Sequence variants of a minibinder against ADP-ribosylation/crystallin J1

The target is ADP-ribosylation/crystallin J1 from Chryseobacterium.

Target sequence: MKTTRLYRPVGEKEMVLIIENGYKEFPPRLEWQPIFYPVLDEDYASEIAEKWNTRDEFGNYLGFVTRFDVSEEAANQYPAQNVGARNHNELWVPSEELEAFNQAIVGNIEVIKVFVGNDFKGSTNTEIESLVSALKITTTNP

Starting minibinder sequence: SEEAIREFIDEFRERFRKAFEFLKARGYSRAKIEEFIRRFIENFGKYFGFTDEEIEEIVRRVFAEL

Backbone model:
């Protein structure tokens, strides 16, 4: 089966739901979130995680870069959208189609790196702490 | 601050423009699309400490461009 590799930066709350689902699916979107945005470039996912997720209190100041493979057939339903710089490419999956998109994921959702924000004070979730310990990216102080 | 407002708008300008067209093509009314964009700005801005007044200014500037 041909697959397309995609990435998604997530905060702790979404990451916990991914873990609880056995690394198989992304959680449903909230009512006001009409679009699910996986991205095509690891560097772009890392940029979002490092810049935005680490500043987000709701996600406990953590930016997880997730990586997953989806069937090429499913990915081709969503033409890539560029939303800024040349590597800012993402697929736009309507929220009502996310359940079917999840079914097209091949294998597991993998966490490949974690960015830790300056305001992070720890997590009560032991699996989150294990991921942070194993995959934390040490950034040069700006 | 004015700098923080400009940074937010610059980061998300292209996304808002494209989201407007994407949702319009799927049959959402202009009012509903504006509601989605406003909710995005409100939720994202809350986490970055924008005041209600700053959020309304961001919304006004964004909608003026759409």

Every statement about binding here is a prediction drawn from a modelled interface, so structures and outcomes alike are computed, not measured.

The first trial, F36K, would seem to leave predicted affinity for the target lower. F36, on the binder's second helix, rests against W32 and P34 in a target loop, and with lysine there the binder cannot be placed reliably. A flexible, charged side chain is probably a poor replacement for a ring that lies against tryptophan and proline. The starting design remains the parent, the best design so far and the one on which the next substitution is made.

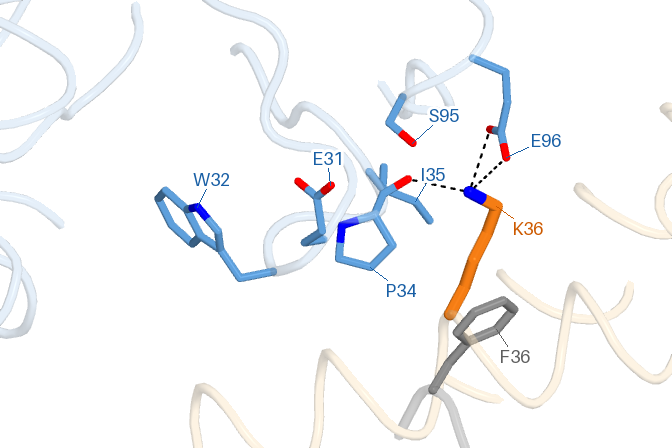
F36K, with the old side chain in gray, the new one in orange, and target residues including W32, P34 and I35 in blue. Here and below, any dashes link polar atoms that lie close in one sampled model; the description keeps to bonds found in a majority of the models.

With L23Y, binding to the target is predicted to be worse. L23, on the binder's first helix, meets the same target loop at P34 and I35, whereas the tyrosine variant has no convincing bound arrangement. The larger ring and its hydroxyl may not fit a nonpolar patch that suits leucine, and L23 stays.

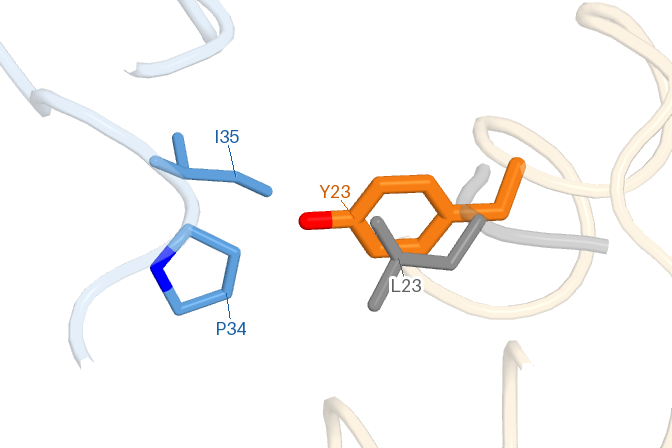
L23Y beside target residues P34 and I35.

Under E7Y, the modelled interface becomes neither appreciably stronger nor weaker. E7, early in the binder's first helix, forms a salt bridge with target K51, and tyrosine replaces that with a hydrogen bond to the same lysine. Elsewhere, binder E11 loses its hydrogen bond and packing with target W52, and binder K18 stops packing against target N82. These changes apparently add up to little, and the substitution is not kept.

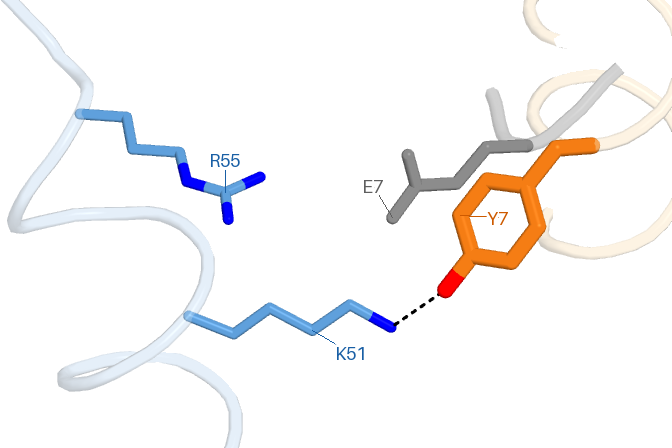
E7Y with target residues K51 and R55.

K18H is computed to be affinity-reducing. From the binder's first helix, K18 hydrogen-bonds to the backbone of target N82 and lies against both N82 and W92. With histidine, the binder's position becomes uncertain. Lysine offers a long hydrocarbon stem with a donor at its tip, a combination that the shorter, stiffer histidine probably cannot reproduce. The parent is unchanged.

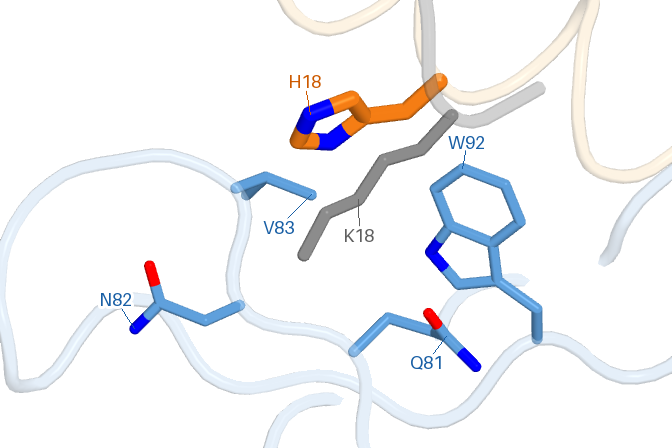
K18H near target residues Q81, N82, V83 and W92.

Set against the parent, the A19M variant is predicted to bind more tightly. Alanine at this first-helix position already touches target W92, and methionine keeps the same partner. Its longer, pliable side chain plausibly covers more of the indole ring. The gain comes despite the loss of the hydrogen bond from binder E11 to target W52 and of the packing of binder K18 against target N82. A19M is carried forward.

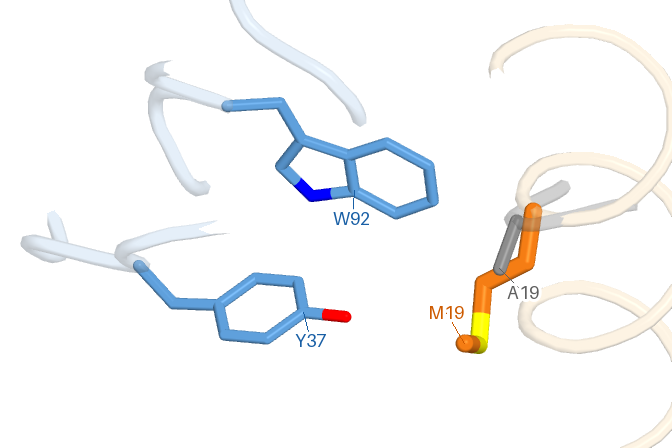
A19M with target residues Y37 and W92.

F44V would seem to leave predicted affinity about where it is in the new parent. Phenylalanine and valine both reach target W52 from the binder's second helix, which suggests that a smaller hydrophobic group is enough for this contact. With nothing gained, F44 stays.

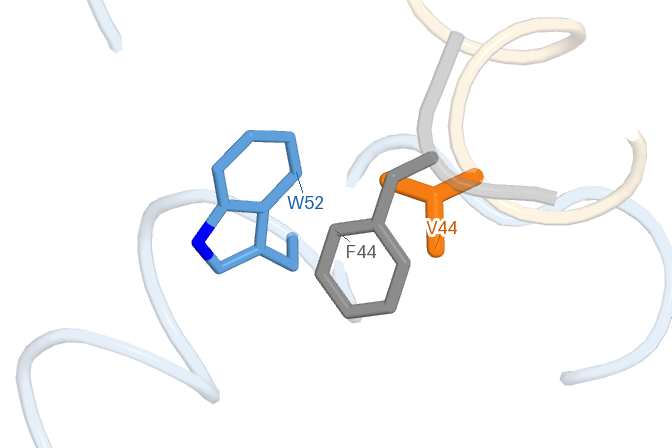
F44V beside target residue W52.

With F36Y, computed binding is worse. Tyrosine sits against target W32 and P34 as phenylalanine does, so the local contacts do not explain the drop. The added hydroxyl may be costly to bury. Elsewhere, binder R15 also loses a hydrogen bond that it makes to target Y44 in the parent, although the importance of that loss is unclear. F36 is retained.

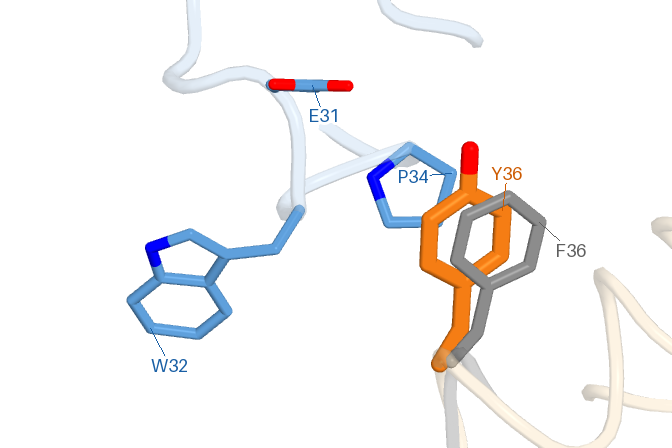
F36Y with target residues E31, W32 and P34.

Under R15I, the interface is expected to become much weaker. R15, in the middle of the binder's first helix, forms a salt bridge with target E90, hydrogen-bonds to target Y44 and leans on target V83. The isoleucine variant yields no dependable model of the complex. A short, branched hydrocarbon can supply neither polar interaction, which likely accounts for the size of the loss. The parent keeps R15.

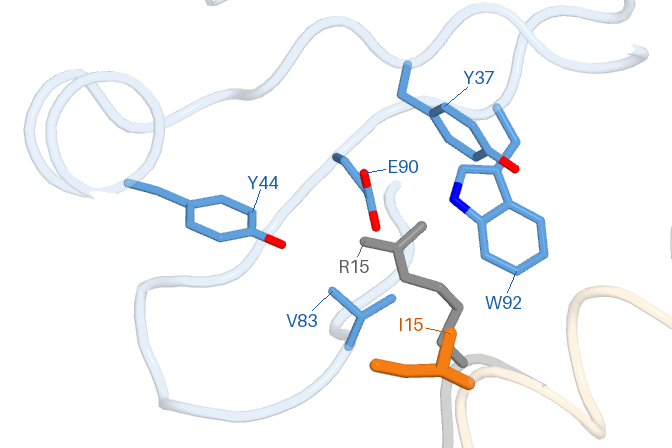
R15I among target residues Y37, Y44, V83, E90 and W92.

L23A comes out as strongly affinity-reducing in the prediction. Leucine reaches target P34 and I35, but once it is cut back to a methyl group the binder has no well-defined placement. Taken with L23Y, this suggests a site that is particular about size and shape, with alanine too small to fill it and tyrosine too bulky or polar. Leucine is kept.

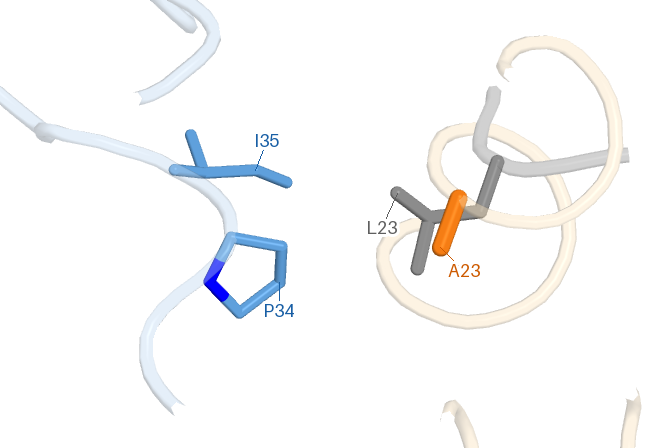
L23A beside target residues P34 and I35.

The F12M variant and the parent are predicted to bind about equally well. F12, on the binder's first helix, lies against target W52, while methionine makes no persistent contact with the target. This contact seems dispensable, perhaps because binder F44 and F48 also meet that tryptophan. The substitution is not carried forward.

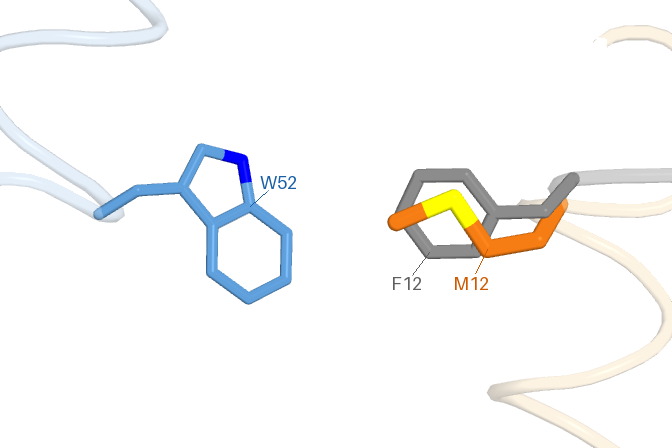
F12M with target residue W52.

It would seem that E14K leaves predicted affinity higher. In the parent, this first-helix glutamate only grazes target N82. Lysine hydrogen-bonds to both the backbone and the side chain of N82 and lies along target N82 and V83. Binder K18 shifts in turn, giving up its hydrogen bond to the N82 backbone to bond with and rest against target Q81. The likely advantage is that lysine can donate to the loop's carbonyl oxygens, which a carboxylate cannot, so the two lysines together engage more of the loop. The parent is now E14K/A19M.

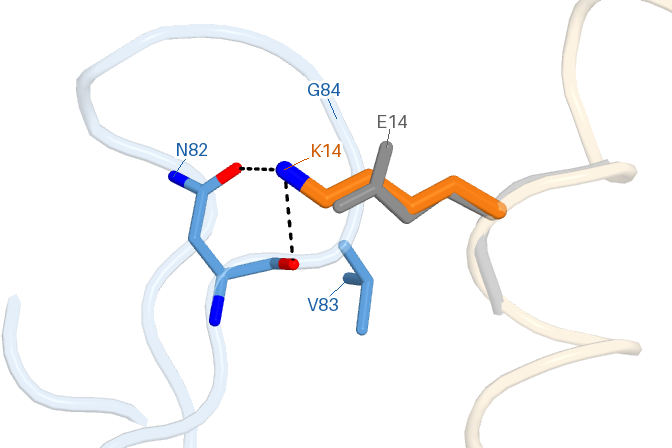
E14K beside target residues N82, V83 and G84.

With R15K, binding is modelled as worse. Lysine preserves the salt bridge to target E90 and the contact with V83, and adds packing against target Y37 and W92, but the hydrogen bond to target Y44 is gone. Positive charge appears to do part of the job, since the penalty is milder than with isoleucine. Arginine's broad guanidinium group is probably what lets it serve E90 and Y44 at once, and it stays.

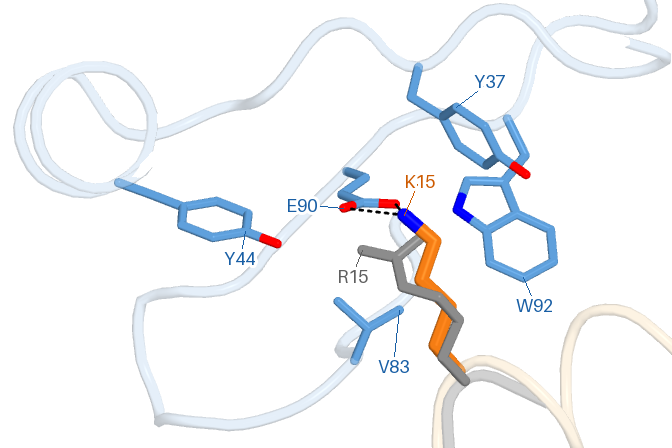
R15K among target residues Y37, Y44, V83, E90 and W92.

Under F48A, the computed interface becomes stronger. Alanine at this second-helix position still touches target W52, as the phenylalanine does. Binder E11 also recovers a salt bridge with target K51 that is present in the starting design but absent from the parent. Removing the bulky ring may let the binder settle better against this target helix, though the contacts alone do not establish that. The parent becomes E14K/A19M/F48A.

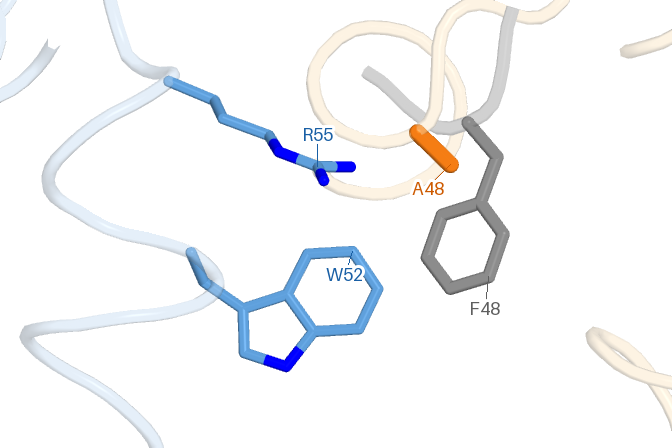
F48A with target residues W52 and R55.

R39K is predicted to be essentially affinity-neutral. Arginine on the binder's second helix rests against target W32, and lysine does the same. Both have a long aliphatic stem that can lie along an indole, which may be why they are interchangeable here. R39 is left in place.

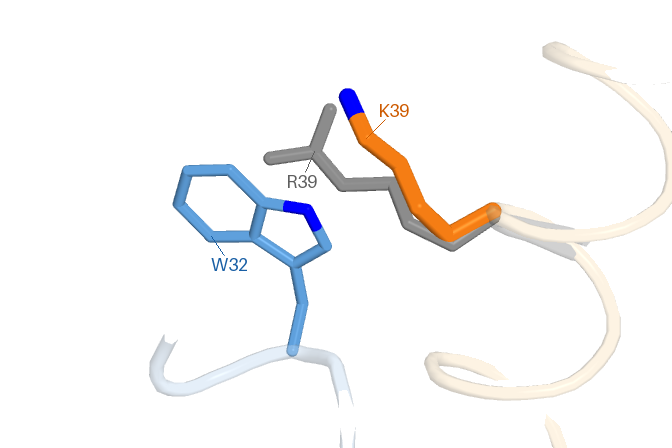
R39K beside target residue W32.

Compared with the parent, the M19F variant is expected to bind far more weakly. Phenylalanine keeps the contact with target W92 and adds one with target I35, while binder K14 loses its hydrogen bond to the backbone of target N82. That hardly explains so large a drop. One reading is that the space beside W92 takes more than alanine but needs a chain that can bend, so that a rigid ring nudges the helix out of position. M19 is retained.

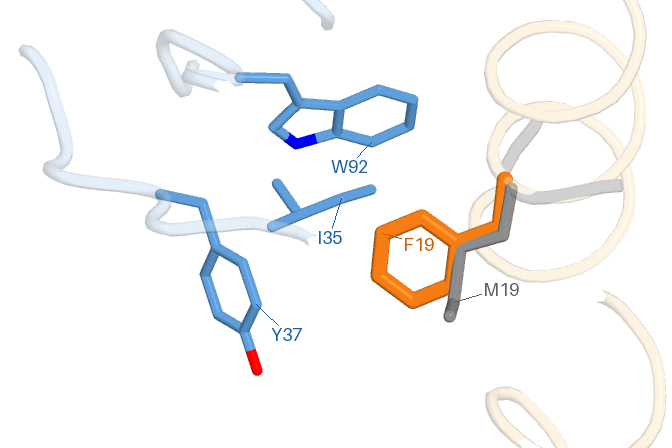
M19F with target residues I35, Y37 and W92.

R39V appears to leave predicted affinity roughly where it was. Valine maintains the contact with target W32 without arginine's length or charge. Since arginine, lysine and valine all perform alike, modest nonpolar contact seems sufficient at this position. The parent is unchanged.

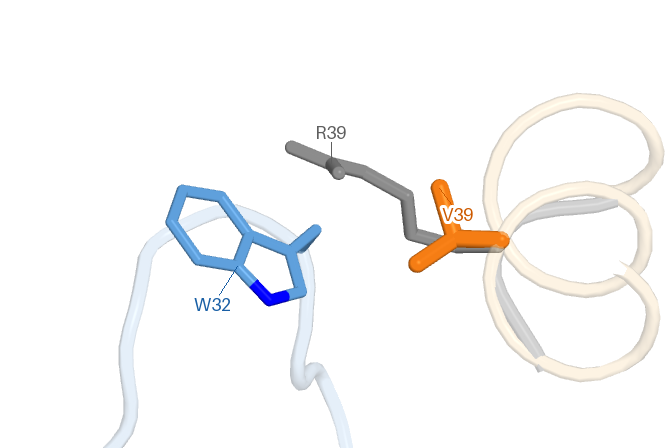
R39V beside target residue W32.

The best design of the series is E14K/A19M/F48A, which has a confidently modelled interface and is predicted to bind far better than the starting design.

Its sequence is: SEEAIREFIDEFRKRFRKMFEFLKARGYSRAKIEEFIRRFIENFGKYAGFTDEEIEEIVRRVFAEL

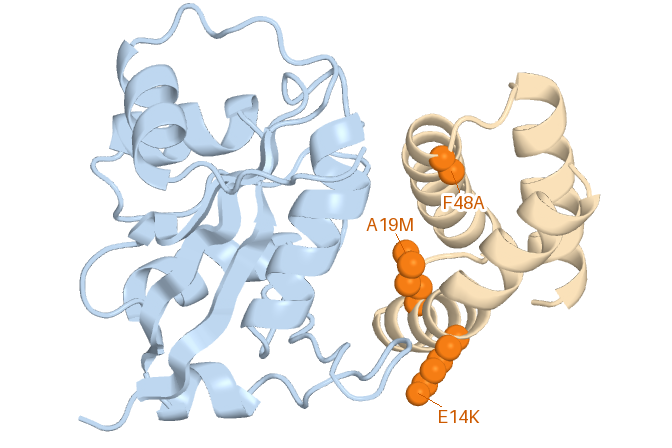
The whole final complex, with the target in pale blue, the binder in pale orange, and the side chains changed by E14K/A19M/F48A as orange spheres.

For this target, the predictions favor a binder whose first helix presents long, positively charged hydrogen-bond donors next to closely fitted hydrophobic side chains. Arginine is preferred at binder position 15, facing target Y44 and E90, and lysines at 14 and 18, facing the target loop from Q81 to V83. The preferred hydrophobic residues are a flexible methionine at 19 against target W92, leucine at 23 against target P34 and I35, and, from the second helix, phenylalanine at 36 against target W32 and P34. Binder F22 extends this patch to target P94, and binder R26 pairs with target E96 and E97, although neither is varied here.

Around target W52 the predictions ask for less bulk, favoring alanine over phenylalanine at binder position 48 and tolerating methionine at 12 or valine at 44. Binder positions 7 and 39 also accept the substitutions tried. What the predictions disfavor is replacing arginine at 15, especially with a nonpolar residue like isoleucine, placing a ring at 18 or 19, moving to a much smaller or larger side chain at 23, and adding a charge or a hydroxyl at 36.